# A nanobody against an Mrr domain protein from Methylococcales

The surface covered by this nanobody is a patch of β-strands, bordered by helices and loops and flanked by the target's C-terminal tail. The target is a type IV restriction endonuclease Mrr domain-containing protein from Methylococcales. All structures here are computed, and the effect of each substitution is inferred from those models rather than measured.

Target sequence: MRPSAVRLFRECGIDVHEVYQNINVKRDGEGLELDLLVVNEKDAVAIECKNNLSIDDVNEHLARLDKIKRLMPRYKDNRILGAVAGMIIPDNVATYAIRKGLYVIGQNGDHLELRNESVFVPNVW

Starting nanobody: QVQLQESGGGLVQPGGSLRLSCAASGSTSSVYTWGWYRQDPGKGRELVALIIVNVIISYAGSVKGRFTISRDNAKNTVYLEMSSLKPEDTAVYYCNARILIGRRSQEEFWGQGTQVTVSS

Computed backbone of the complex, before any changes:
Amino acid sequence: MRPSAVRLFRECGIDVHEVYQNINVKRDGEGLELDLLVVNEKDAVAIECKNNLSIDDVNEHLARLDKIKRLMPRYKDNRILGAVAGMIIPDNVATYAIRKGLYVIGQNGDHLELRNESVFVPNVW
Amino acid sequence: QVQLQESGGGLVQPGGSLRLSCAASGSTSSVYTWGWYRQDPGKGRELVALIIVNVIISYAGSVKGRFTISRDNAKNTVYLEMSSLKPEDTAVYYCNARILIGRRSQEEFWGQGTQVTVSS
Repeated sequence: MRPSAVRLFRECGIDVHEVYQNINVKRDGEGLELDLLVVNEKDAVAIECKNNLSIDDVNEHLARLDKIKRLMPRYKDNRILGAVAGMIIPDNVATYAIRKGLYVIGQNGDHLELRNESVFVPNVW
Repeated sequence: QVQLQESGGGLVQPGGSLRLSCAASGSTSSVYTWGWYRQDPGKGRELVALIIVNVIISYAGSVKGRFTISRDNAKNTVYLEMSSLKPEDTAVYYCNARILIGRRSQEEFWGQGTQVTVSS
């Protein structure tokens, strides 16, 4: 999922110069592990990838998002958006993640598929 | 304030190609989503393609593999490259921009639209 996601973003013509993978940060006894952080001038999207996405995975990612600015203060002036990605995303898990303000990204063959409807408004961390 | 102006529409035969352009001005650095929508008479606007935070691209199923959305940051312009056009692609195409104005709040901006007609 992760290498494929970076390739797919670039193949769609998006200027993705700052893609960080497998981030591991520790500060003041707290830790954060994040699969992908994609950064542009004003926004950053923290993306967690799983083969089979679960409710627990979504909750863990929400906890991650709450810590990003504290553990990585270089992004304090960015709008932090969240996304979860999975090869298998049960409908109830997708609905839950969307209600929590996350983008939900599935994989359909060799490309990514957004599960959110066009009227969706993300949460900002 | 974001102002959007579409261009590039016209009449094309089935199987043909068009490139739509959307020139943007104003507070464009605050935009988090750029999109193309289309509308048939008597129907609501339907999503065609989105770019979200310059990273995530989404297409309507009916246009996947035929349409490509892209953005040129330097020209402040969003494009829709349409190929293998079908009569059902006939619609007014609208450019859309969204700005986040709160934790779960947004403001939308629309262009005036450009007509695409696919007919023999």

Numbering runs sequentially along each chain and follows no antibody convention. In the starting model, the nanobody's CDR2 loop lies on a largely hydrophobic patch that includes target Phe9, Val38, Val45, Tyr103, Ile105 and Leu114. CDR3 follows the tail from Ser118 to Val124, while CDR1 reaches Lys42 and Arg79. Each round alters the nanobody and compares the result with the parent, the best design up to that point.

## 1. Asn54→Gly

Asn54→Gly is expected to enhance affinity. In CDR2, the asparagine only grazes target Ile14, Asp15, Val16 and Asn40, and glycine keeps just a light touch on Asn40. Since it makes no new contact, the benefit may come from relieving crowding or letting the loop turn more easily. This variant becomes the parent.

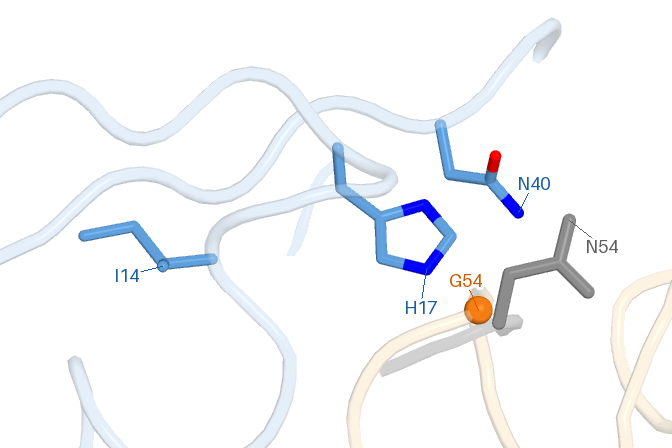
Asn54→Gly near target Ile14, His17 and Asn40, with the old side chain gray, the new one orange and target residues blue. Each close-up shows one of several predicted models, with close polar atoms joined by dashes; the text counts only contacts that most of the models share.

## 2. Gln106→Pro

Gln106→Pro brings a large predicted loss. Both residues pack against target Val121, but the rest of CDR3 changes: Leu100 leaves target Arg79, Leu81 and Pro122, although Arg103 gains a hydrogen bond to the backbone of Val124. Proline restricts the main chain and lacks an amide hydrogen, so it probably distorts the loop that positions Leu100.

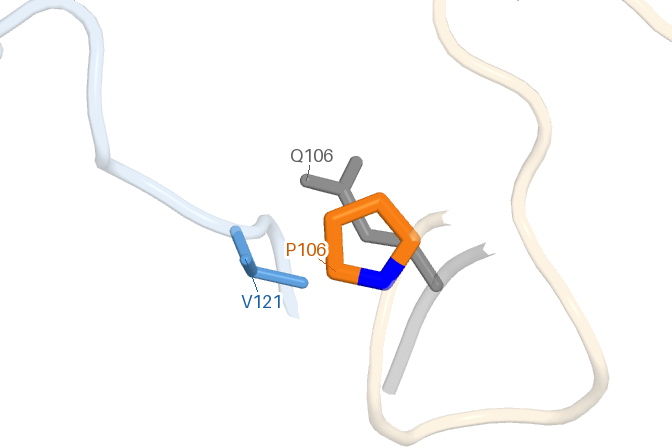
Gln106→Pro beside target Val121.

## 3. Val31→Asn + Gly54→Thr + Val55→Asp

With Val31→Asn + Gly54→Thr + Val55→Asp, the modelled interaction gets much weaker. No reliable placement of the nanobody emerges. In the parent, Val31 brushes target Asp43 and Arg79, Gly54 brushes Asn40, and Val55 packs against Val38. A carboxylate on that hydrophobic patch could be costly, as could a branched side chain at 54, but these effects cannot be separated.

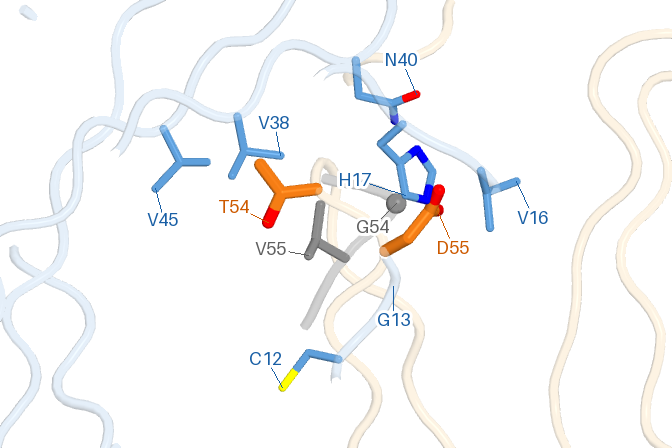
Val55→Asp and Gly54→Thr, laid onto the parent's pose, near target Val16, Val38, Asn40 and Val45.

## 4. Arg98→Tyr

Arg98→Tyr is predicted to weaken binding severely. The parent's arginine, in CDR3, hydrogen-bonds to the backbone of target Ser118, whereas the variant has no dependable docked arrangement. A rigid aromatic ring probably cannot reproduce the reach and hydrogen-bonding geometry of the long, flexible arginine.

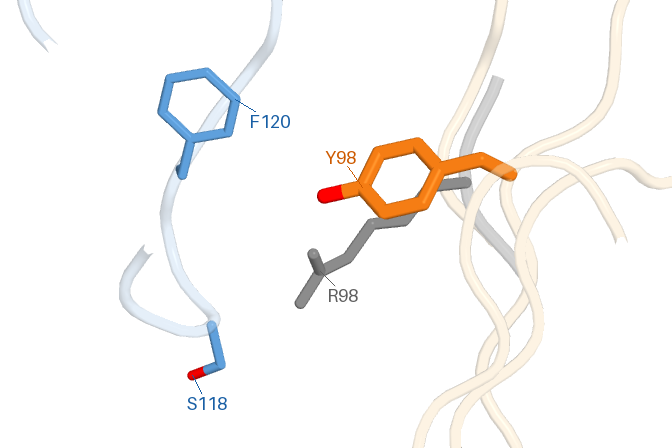
Arg98→Tyr, laid onto the parent's pose, beside target Ser118 and Phe120.

## 5. Ser29→Asn + Leu100→Tyr + Arg103→Tyr

Ser29→Asn + Leu100→Tyr + Arg103→Tyr is predicted to be harmless, but offers no gain and is not kept. Asn29 forms a backbone hydrogen bond with target Lys42, which serine barely reaches. Tyr100 rests on Val121 and Val124, giving up leucine's packing on Arg79, Leu81 and Pro122. Tyr103 loses arginine's contact with Asn123 and its main-chain pairing with Val124.

In CDR2, Val53 trades target Val45 for Leu81, Val55 picks up Val45, and Ile56 gains Tyr103. Gains and losses may simply cancel.

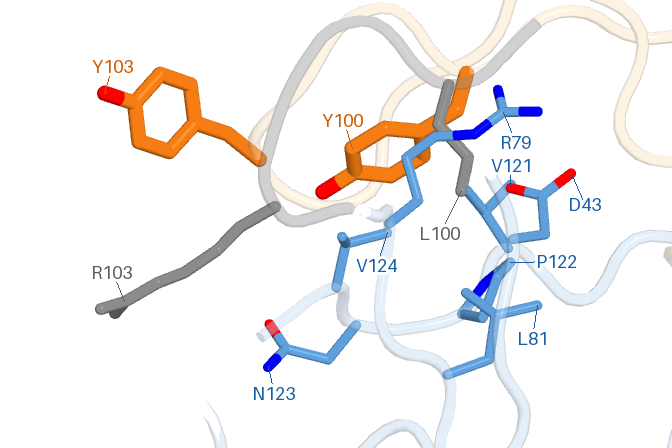
Leu100→Tyr and Arg103→Tyr near target Arg79, Leu81 and Val121 to Val124.

## 6. Ser30→Asn

Ser30→Asn leaves predicted affinity about the same. This CDR1 position keeps its backbone hydrogen bond with target Arg79 and adds a hydrogen bond to Lys42, while nanobody Val55 gains packing on Ile14. A bond to a flexible lysine may be worth little when water can serve the same purpose. The parent stays.

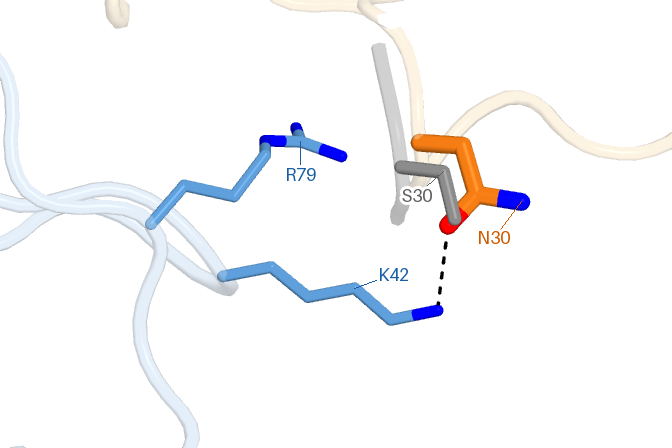
Ser30→Asn with target Lys42 and Arg79.

## 7. Ser29→Leu

Ser29→Leu is expected to reduce affinity sharply. Serine lies at the edge of the interface, just touching target Glu41 and Lys42, yet with leucine the complex cannot be modelled with confidence. Such slight contacts do not explain the size of the loss. Asparagine is tolerated here alongside other substitutions in round 5, so CDR1 may need a polar residue at this position.

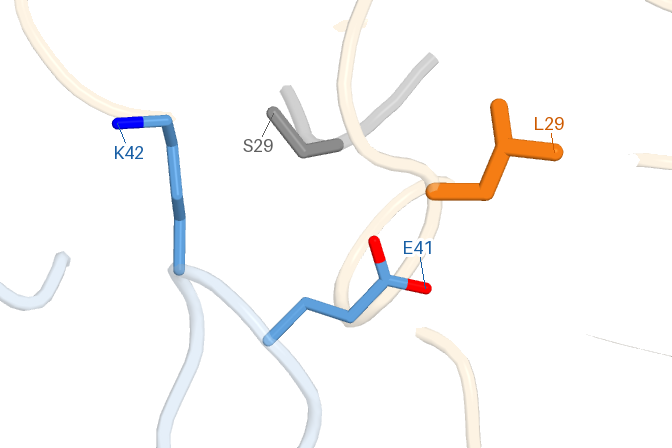
Ser29→Leu, laid onto the parent's pose, near target Glu41 and Lys42.

## 8. Ser30→Asp + Arg104→Met

Ser30→Asp + Arg104→Met gives a predicted loss. Asp30 forms a salt bridge with target Lys42 and retains the backbone bond to Arg79. Met104 still packs on Asn123, but cannot make arginine's hydrogen bonds to the backbone of Arg99 and Val121. Nearby, nanobody Leu100 loses Leu81 and Val124, and Arg103 loses its main-chain pairing with Val124. The loosening of CDR3 suggests methionine as the cause, though the pair is tested together.

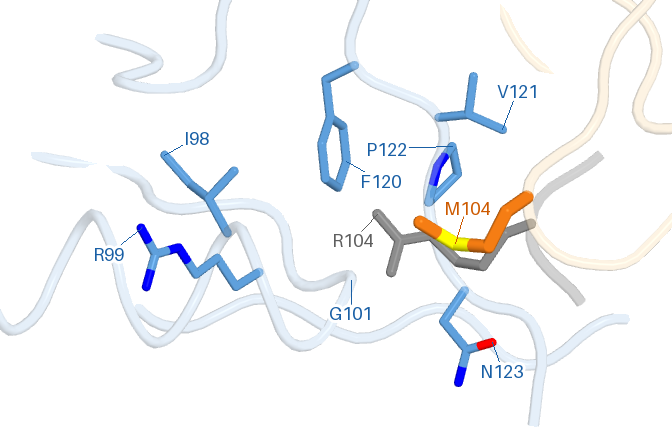
Arg104→Met near target Arg99, Gly101, Val121 and Asn123.

## 9. Ser58→Lys + Ile101→Thr

Ser58→Lys + Ile101→Thr is predicted to strengthen binding. In the parent, Ser58 of CDR2 makes no lasting contact, whereas lysine packs against target Leu114, presumably through its long hydrocarbon stem. Position 101 stays off the target as either residue. Elsewhere, Val55 gains target Ile14 and Arg104 gains Pro122. Lysine offers the more visible explanation, but threonine could help indirectly, and both are carried forward.

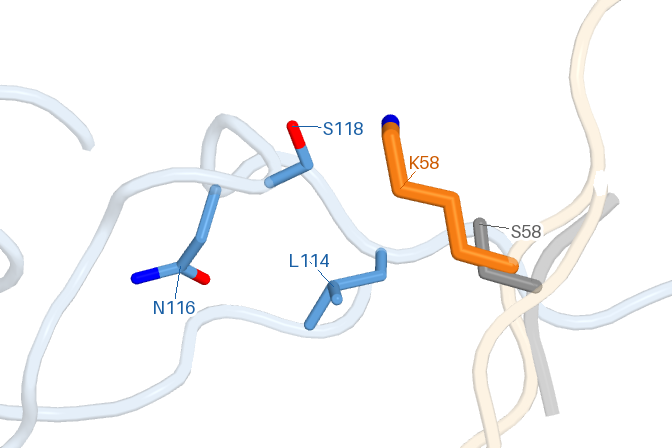
Ser58→Lys near target Leu114, Asn116 and Ser118.

## 10. Thr28→Val + Val53→Leu + Leu100→Ile

Thr28→Val + Val53→Leu + Leu100→Ile is predicted to be very harmful. The variant finds no convincing position on the target. In the parent, Thr28 skims target Glu41, Val53 packs on Asp43 and Val45, and Leu100 sits among Arg79, Leu81, Pro122 and Val124. Each substitution looks mild, but altered length or branching can spoil a close fit. Which one matters is unresolved.

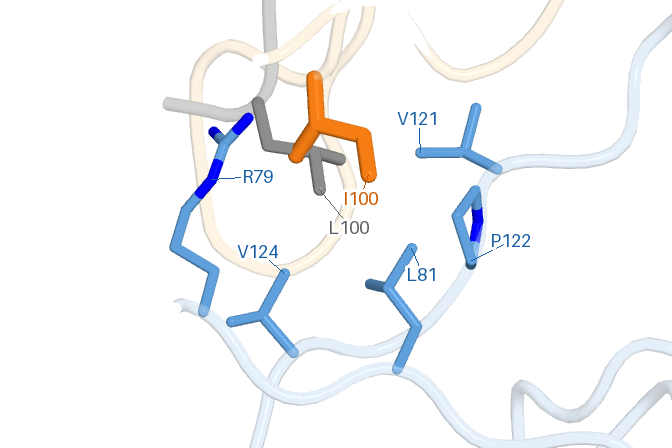
Leu100→Ile among target Arg79, Leu81, Pro122 and Val124.

## 11. Gln106→Asp

Gln106→Asp makes no appreciable difference to predicted affinity. Aspartate packs on target Val121 as glutamine does. Nanobody Lys58 and Arg98 gain hydrogen bonds to the backbone of Leu114 and Phe120, respectively, without evident benefit. Tolerance of a shorter, charged residue supports the idea that proline's problem in round 2 lies in the main chain. Glutamine is retained.

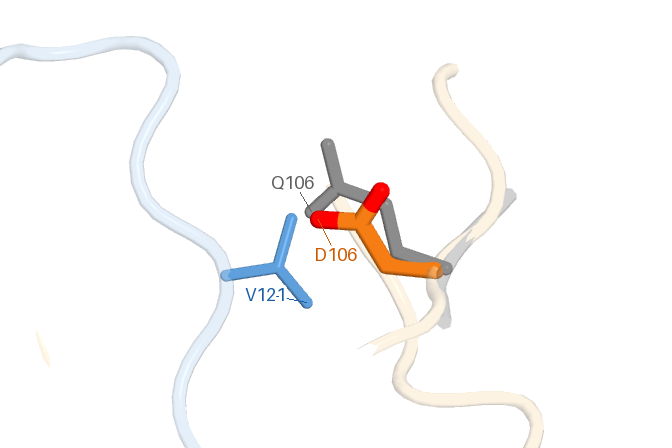
Gln106→Asp beside target Val121.

## 12. Ser30→Asp

On its own, Ser30→Asp is predicted to be neutral and is not adopted. Aspartate packs against target Lys42 and forms a salt bridge with it, keeping the backbone bond to Arg79. Nanobody Lys58 gains a bond to the Leu114 backbone, while Asn73 loses one to His17. The ion pair may only repay the cost of stripping water from its charges. This result points further toward Met104 as the liability in round 8, although the parent has since changed.

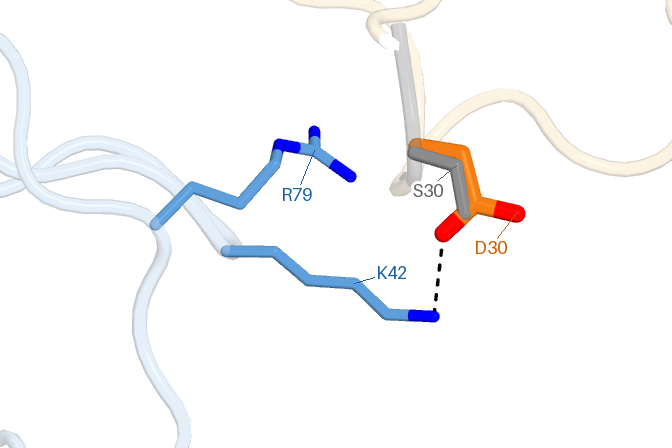
Ser30→Asp with target Lys42 and Arg79.

## 13. Ser30→Arg + Val31→Arg + Tyr32→Phe

A large predicted loss follows Ser30→Arg + Val31→Arg + Tyr32→Phe. Arg30 forms a salt bridge with target Glu41, and nanobody Arg71 loses its own to that residue. The backbone bond to Arg79 passes from position 30 to Arg31, which places a positive charge beside the target's arginine. Phe32 lacks tyrosine's packing on Pro122.

Nanobody Leu50 and Val53 also lose Ser118 and Val45, respectively, though Lys58 gains a bond to the Leu114 backbone. Charge repulsion and a displaced CDR1 are plausible causes, but no substitution is isolated.

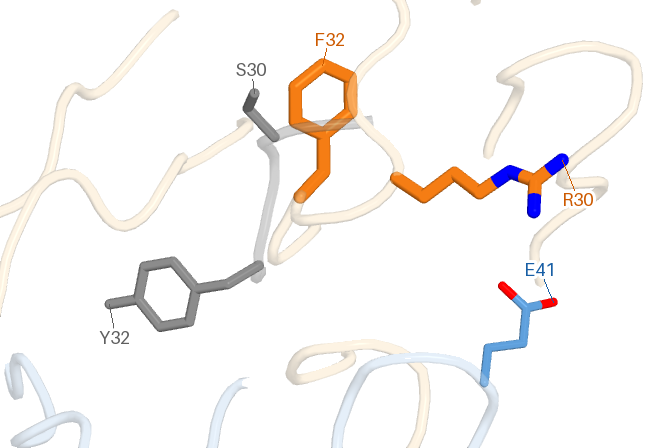
Tyr32→Phe and Ser30→Arg with target Glu41, the parent laid onto the variant's pose.

## 14. Ser30→Asp + Thr33→Glu + Trp34→Tyr

The modelled interaction gets stronger with Ser30→Asp + Thr33→Glu + Trp34→Tyr. Asp30 again packs and pairs with target Lys42 while holding the backbone bond to Arg79. Positions 33 and 34 make no persistent target contact before or after. Nanobody Val55 gains Phe9, Lys58 hydrogen-bonds to the backbone of Leu114 and Asn116, and Leu100 loses Leu81.

Asp30 alone is neutral in this same parent, so the gain appears to need at least one of the other substitutions, perhaps to reshape or support the loops. All three enter the new parent.

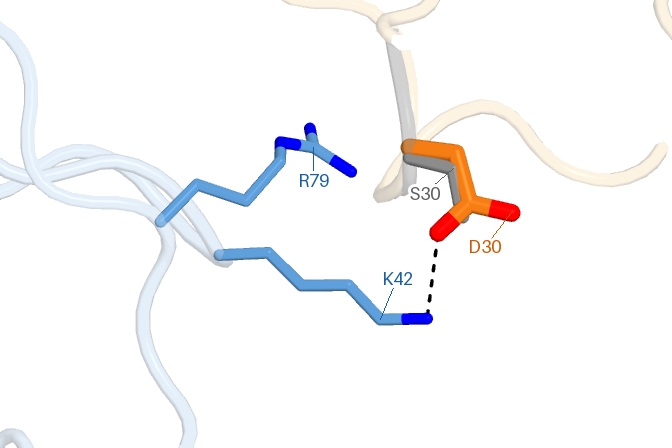
Ser30→Asp beside target Lys42 and Arg79.

## 15. Gly54→Thr + Ile56→Val

Gly54→Thr + Ile56→Val is expected to reduce affinity greatly. Ile56 packs on target Ile105 and Leu114, whereas the shorter valine merely brushes Ile14. Position 54 shifts its light contact from Ile14 and Asn40 to Val38. Nanobody Val53 loses its backbone bond with Asn40, and Leu47 and Leu50 both leave Ser118, suggesting that CDR2 slips out of place. Thr54 also features in the loss of round 3, but is never tested alone.

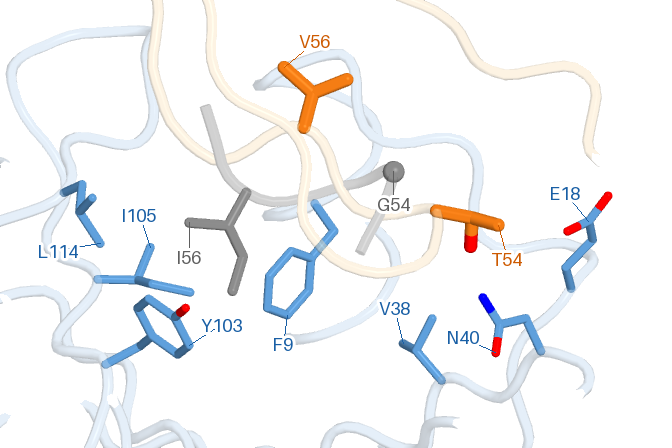
Ile56→Val and Gly54→Thr near target Val38, Asn40, Ile105 and Leu114.

## 16. Leu50→Trp

Leu50→Trp is predicted to weaken binding substantially. Leucine, in CDR2, packs on target Ser118, and tryptophan spreads over Leu114, Asn116, Glu117 and Ser118. The wider contact comes with losses elsewhere: nanobody Val55 leaves Phe9, Lys64 loses its salt bridge with Glu113, and Asn73 loses its hydrogen bond to Asn40. The bulky ring probably acts as a wedge between the partners.

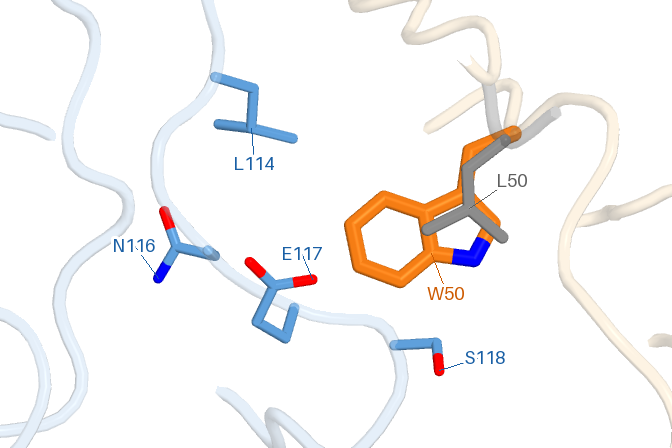
Leu50→Trp against target Leu114, Asn116, Glu117 and Ser118.

## 17. Asp30→Ser + Thr101→Ile + Gln106→Thr

Asp30→Ser + Thr101→Ile + Gln106→Thr, which restores two starting residues, is predicted to be harmful. Ser30 replaces the packing and salt bridge to target Lys42 with a hydrogen bond, and keeps the backbone bond to Arg79. Position 101 remains off the target, and Thr106 still packs on Val121. The lost ion pair is the visible difference, but given its neutrality in round 12, it may matter only alongside Glu33 and Tyr34, or the other substitutions may be responsible.

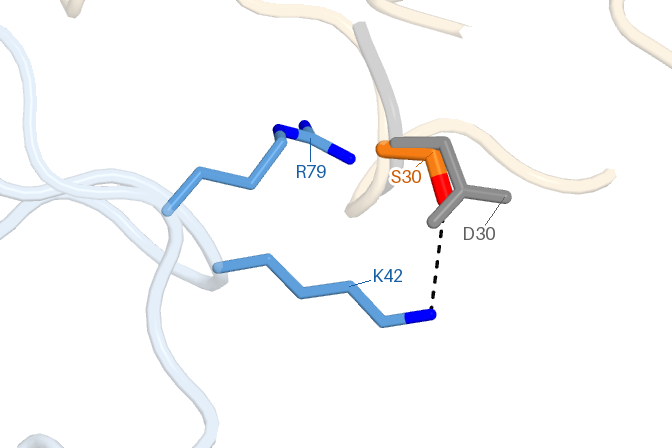
Asp30→Ser with target Lys42 and Arg79.

## 18. Thr28→Ala

Thr28→Ala leaves the modelled interaction about as strong as before. Threonine's faint contact with target Glu41 disappears, and nanobody Arg104 gains a hydrogen bond to the backbone of Ile98. This peripheral CDR1 side chain seems to contribute little, and the parent is unchanged.

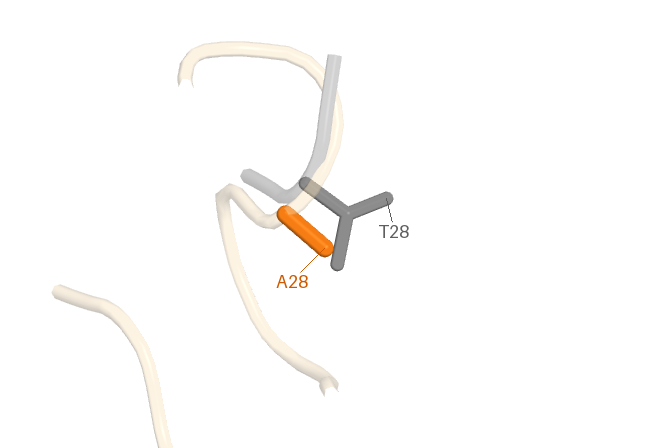
Thr28→Ala, with no target residue close enough to be drawn.

## The final design

The best design overall comes from round 14 and carries Ser30→Asp + Thr33→Glu + Trp34→Tyr + Asn54→Gly + Ser58→Lys + Ile101→Thr. Its interface is modelled with confidence, and it is predicted to bind much more strongly than the starting nanobody.

Final nanobody: QVQLQESGGGLVQPGGSLRLSCAASGSTSDVYEYGWYRQDPGKGRELVALIIVGVIIKYAGSVKGRFTISRDNAKNTVYLEMSSLKPEDTAVYYCNARILTGRRSQEEFWGQGTQVTVSS

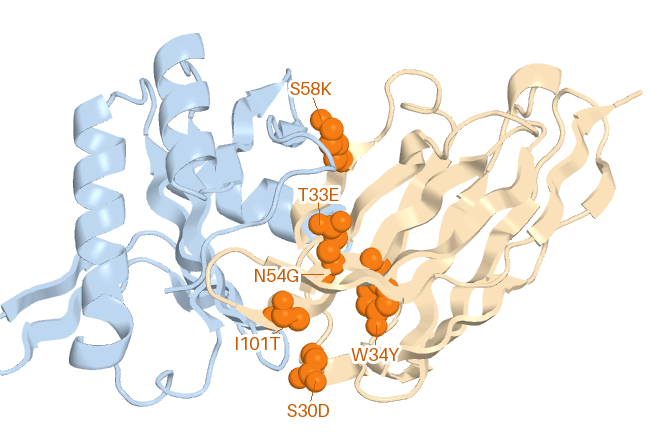
The whole final complex, with the target pale blue, the nanobody pale orange and side chains that differ from the start shown as orange spheres.

## What the target asks of a binder

The predictions favor closely fitted aliphatic side chains in CDR2. Nanobody Ile52 meets target Tyr103, Val53 meets Asp43 and Val45, Val55 meets Phe9, Ile14, Val16 and Val38, and Ile56 meets Ile105 and Leu114. Glycine is preferred at 54, and leucine over tryptophan at 50. Lys58, introduced together with Thr101, supplies both packing and hydrogen bonds around Leu114.

Along the target's tail, the models favor side chains that donate hydrogen bonds to its backbone: Arg98 above all, and probably Arg104. Leu100 adds packing on Arg79, Pro122 and Val124, while 106 accepts glutamine or aspartate.

At the charged rim, the preferred CDR1 has a small polar residue at 29, Asp30 facing target Lys42, and Tyr32 on Pro122, with Glu33 and Tyr34 apparently helping indirectly. Framework Lys64 and Arg71 pair with target Glu113 and Glu41, and Asn73 bonds to Asn40, though none of these is varied.

The predictions argue against leucine at 29, tryptophan at 50, tyrosine at 98 and proline at 106. Less certainly, because they appear only in combinations, they disfavor arginines near target Arg79, branching at 54, a charge at 55, a shorter side chain at 56 and methionine at 104.